# Shaping a nanobody against a desulfoferrodoxin domain protein

The target was a protein from Actinomycetota containing a desulfoferrodoxin ferrous iron-binding domain. Its binding site combined exposed β-strands with neighbouring loops, mixing hydrophobic side chains with glutamates and a lysine. All structures and binding outcomes described here were computed rather than measured.

Target sequence: MEVQTATDPAKLTETEEKHIPIIEIEGTEVVVKIGKKAHPMEEDHFIEWIELYQNSHLLSRKNLRPGRKPETLFHLRGEEGSLYAIAFCNKHGAWQSEEIF

Starting nanobody: QVQLQESGGGLVQPGGSLRLSCAASGLTFSYYIMGWFRQAPGKEREFVAMIYLRGGRTDYADSVKGRFTISRDNGKNTVYLQMDSLKPEDTAVYYCAASNILSLALFRGGEYLSWGQGTQVTVSS

Here is the predicted structure of the unmutated complex.
């Protein structure tokens, strides 16, 4: 599965604004939202899952359902390490956030 | 809640150096992207530099790359901006900024940031 990223991280296209995961961290909790502008969550067009990686290892995958917000909560294992998220849109494929060290 | 206090601004001759500091409180510092913006009179606030949570990644505006260095000390809850080879065009109020939203695009765009009150840097003969 090819994973898409922002072409210019400083200036997102409209498609990127709807697909690039946004990671918000508070303590050991992380909310991942897809994306800067909320992605549609319709029966035929929605974000199917969000994955969070900590220290380059999959922490977990959260499956989403149509009609819910395109976001989910993760709990970190400790406070250290890099983070990135991947989201899968059933029409537009996989999209990855920047990796945050 | 989040409080950012800049220091280290001042008057300097072209070619000179200054080091800015920003002390942060009311946050878990190691979870925040830290950075600097600047605003010259009559201009919009512009991105200068940012540094990720553990200092493993930095990013700079093209206009300061190679001359400015951002760093952080998580033990002291402080971020620094070393400014070398200063030019009159660097004259501005410099603002410390912080975010727990881990996005380069949002940070560079100045969105959802906590801000300090600013420190004046003047580069003039």
């Amino acid at each position: 599965m090819e994973v898409q990223t922002a072409t210019d991280p400083a200036k997102l296209t409209e498609t990127e604004e709807k697909h690039i995961p946004i990671i918000e961290i508070e303590g050991t909790e992380v909310v991942v939202k897809i994306g800067k502008k909320a992605h549609p969550m319709e029966e035929d067009h929605f974000i199917e899952w969000i994955e969070l990686y900590q220290n380059s290892h999959l922490l977990s995958r959260k499956n989403l359902r149509p009609g819910r917000k395109p976001e989910t909560l993760f709990h970190l294992r400790g406070e250290e390490g890099s983070l990135y998220a991947i989201a899968f849109c059933n029409k537009h494929g996989a999209w990855q956030s920047e990796e945050i060290f | 809640q989040v409080q950012l206090q800049e220091s280290g601004g001042g008057l300097v001759q072209p070619g000179g150096s200054l080091r800015l500091s920003c002390a942060a409180s009311g946050l878990t510092f190691s979870y925040y992207i830290m950075g600097w913006f600047r605003q010259a009179p009559g201009k919009e606030r512009e991105f200068v530099a940012m540094i990720y949570l553990r200092g493993g990644r930095t990013d700079y505006a093209d206009s300061v790359k190679g001359r400015f260095t951002i760093s952080r000390d998580n033990g002291k809850n402080t971020v620094y901006l070393q400014m070398d080879s200063l030019k009159p065009e660097d004259t501005a109020v410099y603002y410390c900024a912080a975010s727990n939203i881990l996005s380069l695009a949002l940070f560079r765009g100045g969105e959802y940031l906590s801000w300090g009150q600013g420190t004046q840097v003047t580069v003039s003969s």

Residues are numbered sequentially along each chain, not by an antibody scheme. Each round tested one nanobody mutation against the current lead, the best design up to that point.

## The target's strand edge

The first round introduced L102D in CDR3, and predicted affinity decreased sharply. L102 had formed a backbone hydrogen bond with target I23 and rested against target I23, I25 and I100. With aspartate, the complex could not be modelled reliably. Burying a charge among isoleucines was probably too costly.

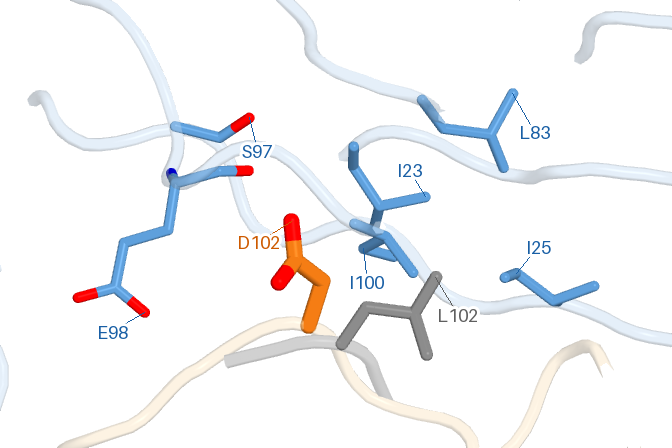
Nanobody L102D near target I23, I25 and I100, with the old side chain gray, the new one orange and target residues blue. The close-ups each come from a single predicted structure, whose polar contacts are dashed; the description keeps to bonds found in a majority of the models.

In round 2, the CDR1 mutation Y32H scored above the starting design and became the current lead. The tyrosine had only grazed target E26, the histidine made no consistent contact, and nanobody R108 lost its contact with target A10. These changes did not explain the gain.

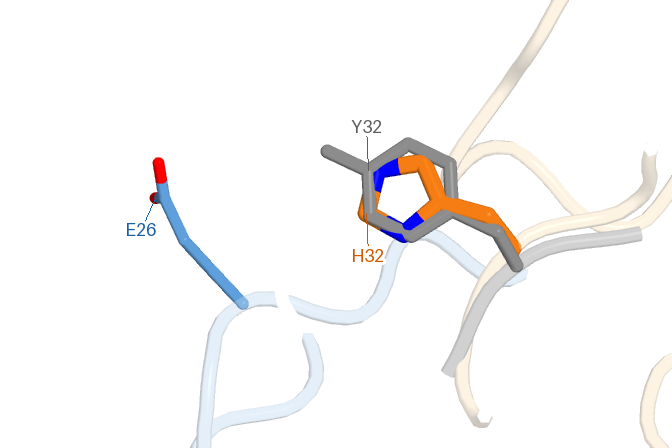
Nanobody Y32H beside target E26.

Round 3 tested L102V, which scored below the current lead. Valine kept the backbone bond to target I23 and the contact with target I100 but no longer reached target I25. Nanobody R108 regained target A10, while other CDR3 interactions disappeared, including the salt bridge from E111 to target K36. Hydrophobicity alone seemed insufficient without leucine's length.

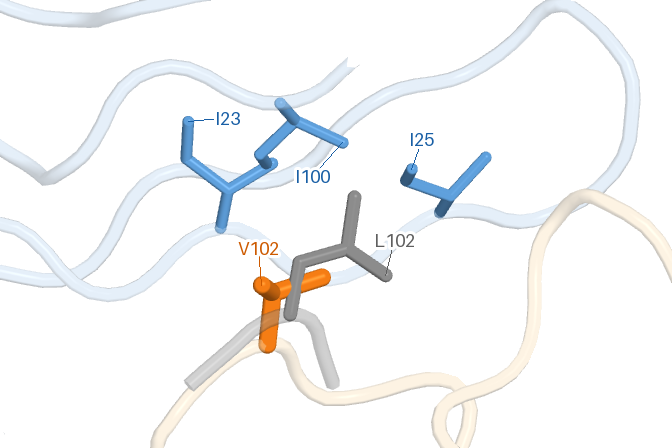
Nanobody L102V with target I23, I25 and I100.

## CDR3 around the target's I22 and K36

With S103Y in round 4, predicted affinity decreased steeply. Serine had sat lightly against target I22 and E98. Tyrosine pressed against target L12 and I22, but the backbone of nanobody L104 lost its hydrogen bond to target E98. The ring may have crowded the loop out of position.

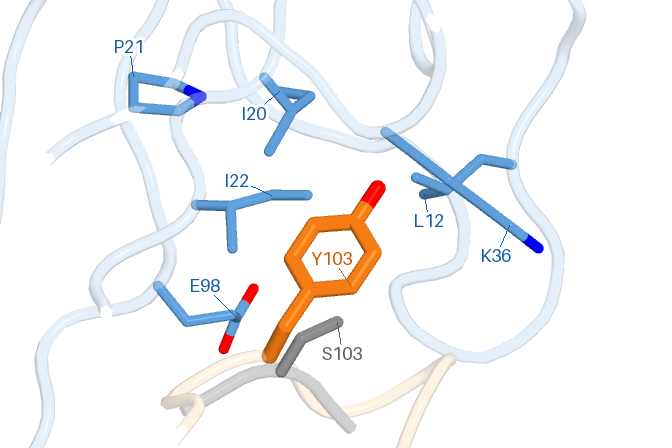
Nanobody S103Y among target L12, I22, K36 and E98.

L106G, in round 5, scored far below the current lead. Leucine had lain against target K36, whose long side chain offers nonpolar surface. Glycine lost this contact, and the bond from nanobody L104 to target E98 also disappeared. A looser loop may have compounded the loss of packing.

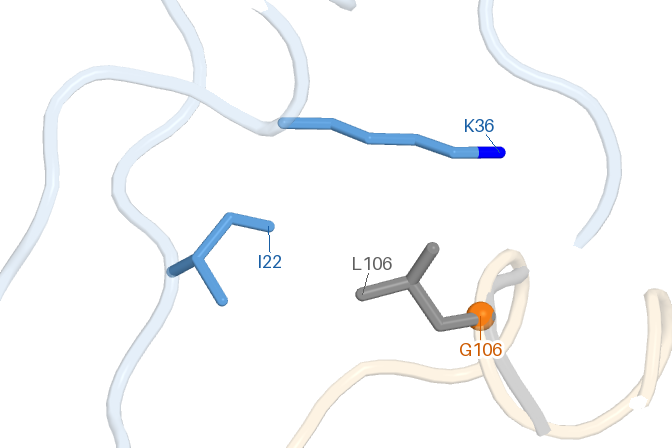
Nanobody L106G near target I22 and K36.

Round 6 reversed a CDR3 charge with E111R and brought a large decrease in predicted affinity. Glutamate had formed a salt bridge with target K36, whereas arginine found no lasting partner, and nearby CDR3 contacts rearranged. Repulsion between the two positive side chains was a likely cause.

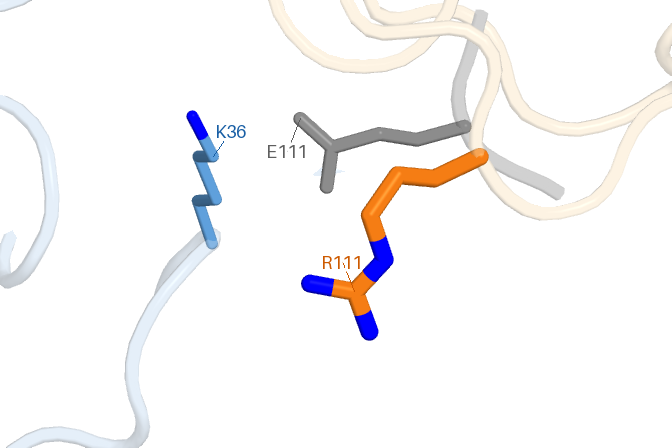
Nanobody E111R and target K36.

## The hydrophobic surface and its bordering loops

In round 7, L53F in CDR2 increased predicted affinity and joined Y32H in the current lead. Leucine had touched target I100, while phenylalanine had no persistent target contact. However, nanobody Y31 gained contacts with target G81 and L83, plus a hydrogen bond to the G81 backbone. The benefit may therefore have been indirect, through better seating of CDR1.

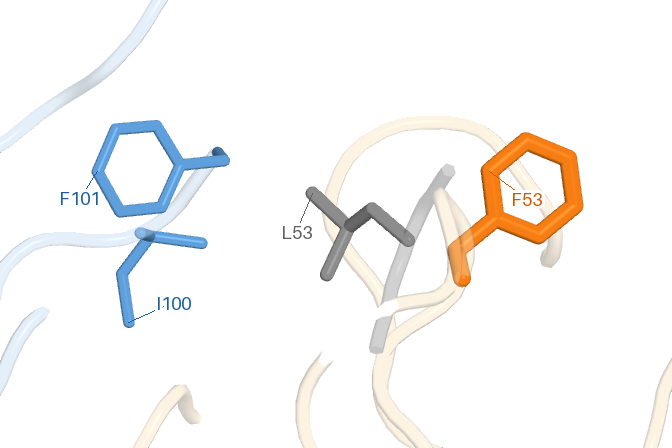
Nanobody L53F near target I100 and F101.

Round 8 made the CDR1 mutation Y31I, which scored far below the current lead. Tyrosine had nestled among target I25, L76, E79, E80, G81 and L83, hydrogen bonding to the backbones of E80 and G81. The isoleucine variant yielded no dependable binding geometry, plausibly because it lacked both the broad ring and the hydroxyl.

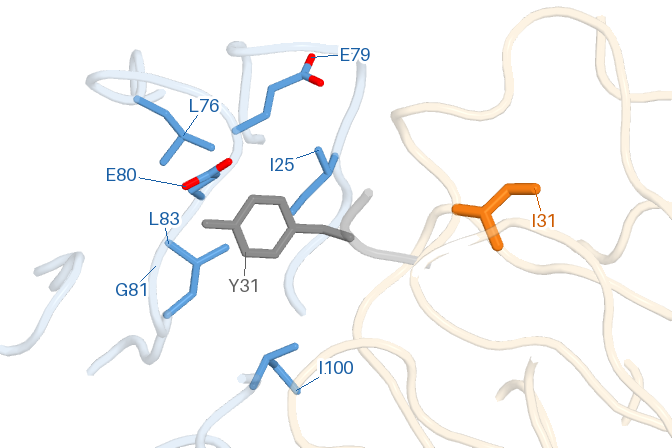
Nanobody Y31I, laid onto the earlier design's pose, with target I25, L76, E79, E80, G81 and L83.

L102V was tried on the updated lead in round 9, and predicted affinity decreased markedly. Leucine had contacted target I23, I25 and I100, but with valine the nanobody could not be placed with confidence. This supported the inference that the patch needed leucine's reach.

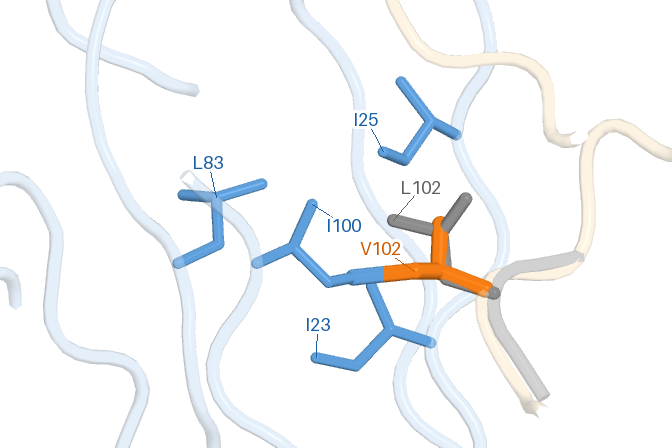
Nanobody L102V with target I23, I25, L83 and I100.

In round 10, the CDR3 mutation N100K scored below the current lead. Lysine preserved the backbone pairing with target I25, touched target E24 and formed a salt bridge with target E26. It lost the additional hydrogen bond that asparagine had made to the I25 backbone. An exposed charge pair apparently could not replace that short polar link.

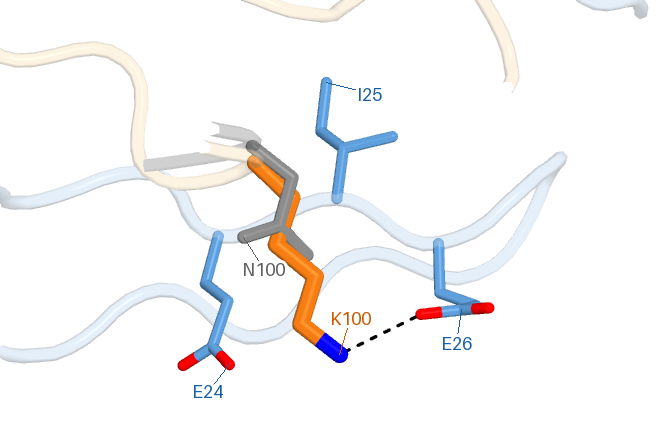
Nanobody N100K along target E24, I25 and E26.

Y31R followed in round 11, with a large decrease in predicted affinity. Arginine only brushed target I25, G27, L76 and E79, losing tyrosine's close fit and its bonds to the target backbone, although nanobody F53 now touched target I100. As with isoleucine, the missing ring and hydroxyl seemed to matter, and the nearby glutamates offered no rescue.

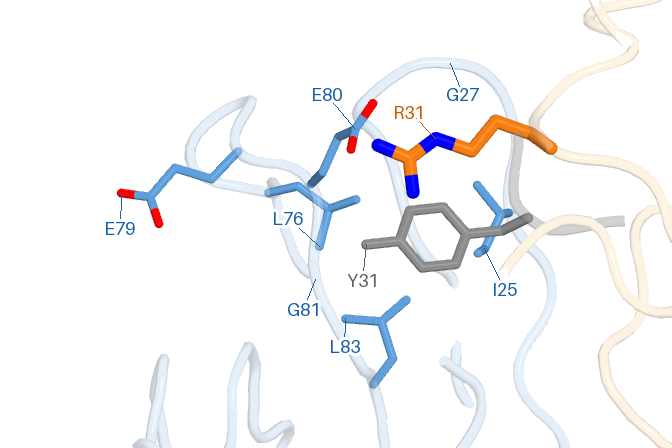
Nanobody Y31R among target I25, G27, L76, E79, E80, G81 and L83.

## CDR3 against the target's N-terminal loop

Round 12 introduced A105F in CDR3, which scored about level with the current lead and was not kept. Phenylalanine retained alanine's backbone bond to target P9 and contact with target L12, and extended to target A10, K11, E17 and K36. Meanwhile, nanobody R57 lost its salt bridge with target E98, which may have offset the added surface.

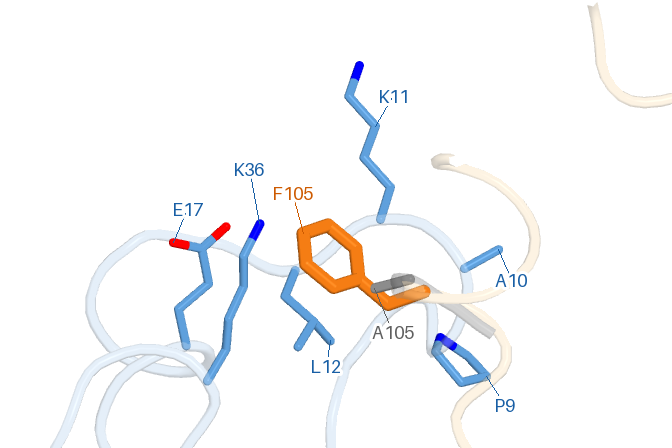
Nanobody A105F with target P9, A10, K11, L12, E17 and K36.

Predicted affinity increased with L104I in round 13, and this variant became the current lead. Isoleucine contacted target P9, A10 and E98 as leucine had, though without the backbone hydrogen bond to E98. Nanobody N100 gained a hydrogen bond to target E26. The β-branched side chain may have settled CDR3 more favorably, and the lost bond was evidently not essential.

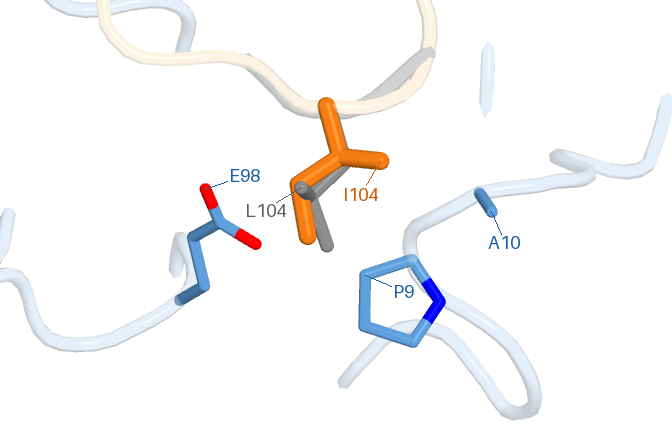
Nanobody L104I against target P9, A10 and E98.

In round 14, S103Y scored far below this new lead. Where serine had made only glancing contacts, tyrosine lodged against target L12, I22 and K36. Three nanobody residues lost target partners: N100 lost E26, A105 lost L12 and E111 lost K36. Again, bulk here appeared to disturb the rest of the loop.

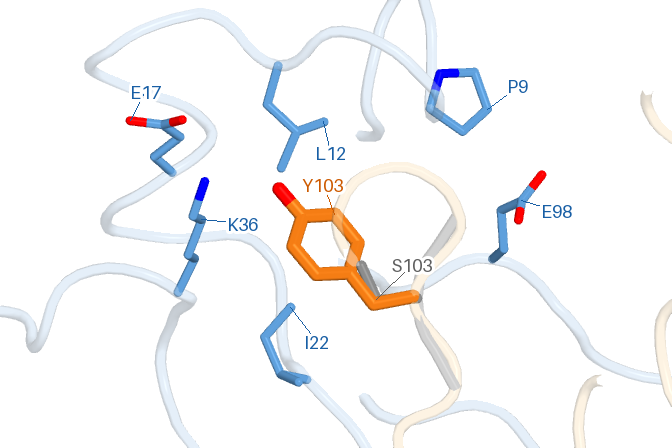
Nanobody S103Y among target P9, L12, E17, I22, K36 and E98.

## CDR2 at the target's C-terminus

R54V, in round 15, left predicted affinity essentially unchanged and was not adopted. Arginine had rested against target E80 and F101, while valine touched target I100 and F101. In CDR1, S30 gained a hydrogen bond to the backbone of target E79, and Y31 gained one to target Q54. The positive charge seemed dispensable.

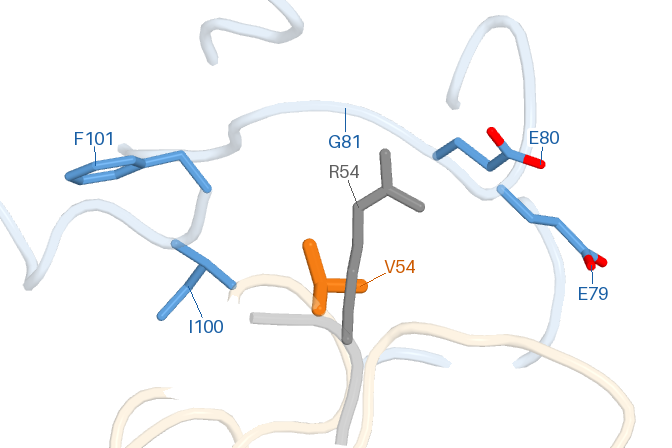
Nanobody R54V near target E79, E80, G81, I100 and F101.

Round 16 tested R54M, which scored about the same as the current lead, so arginine stayed. Methionine kept the contacts with target E80 and F101 and added target G81. All three side chains tried here touched target F101, suggesting that modest nonpolar contact was enough.

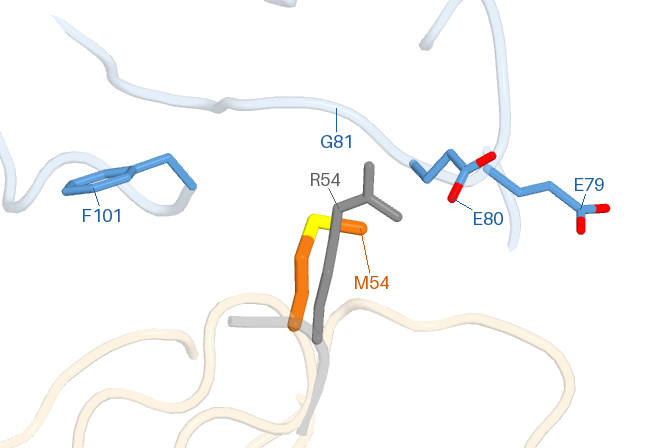
Nanobody R54M near target E79, E80, G81 and F101.

## The resulting interface

The best design was the lead from round 13, carrying Y32H, L53F and L104I. It scored far above the starting nanobody, and its interface was predicted with confidence.

Final nanobody: QVQLQESGGGLVQPGGSLRLSCAASGLTFSYHIMGWFRQAPGKEREFVAMIYFRGGRTDYADSVKGRFTISRDNGKNTVYLQMDSLKPEDTAVYYCAASNILSIALFRGGEYLSWGQGTQVTVSS

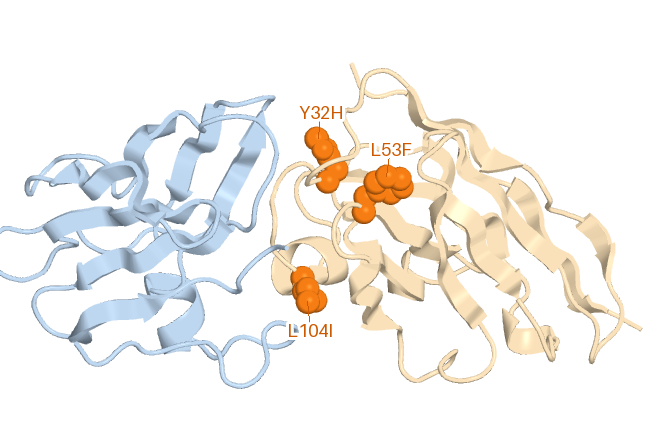
The whole final complex, with the target pale blue, the nanobody pale orange and the side chains that differ from the start as orange spheres.

## What the target asks of a binder

The predictions favored a CDR3 paired with the target's strand edge, with nanobody N100 hydrogen bonding to target I25 and E26, and L102 filling the patch formed by target I23, I25 and I100. In CDR1, they favored tyrosine at 31, combining hydrophobic contact with bonds to the backbone of target E80 and G81. Further along CDR3, the preferred residues were a small serine at 103, isoleucine at 104, leucine at 106 and glutamate at 111 facing target K36.

Nanobody H32 and F53 helped without steady contacts of their own, while positions 54 and 105 tolerated the replacements tried. Nanobody Y52 and R57 engaged target E98 but were never varied.

The predictions argued against a charged or shorter side chain at nanobody position 102, loss of the tyrosine at 31, lysine at 100, a bulky ring at 103, glycine at 106 and a positive charge at 111. Extra contacts did not by themselves raise predicted affinity, and preserving the fit of the surrounding loops appeared to matter more.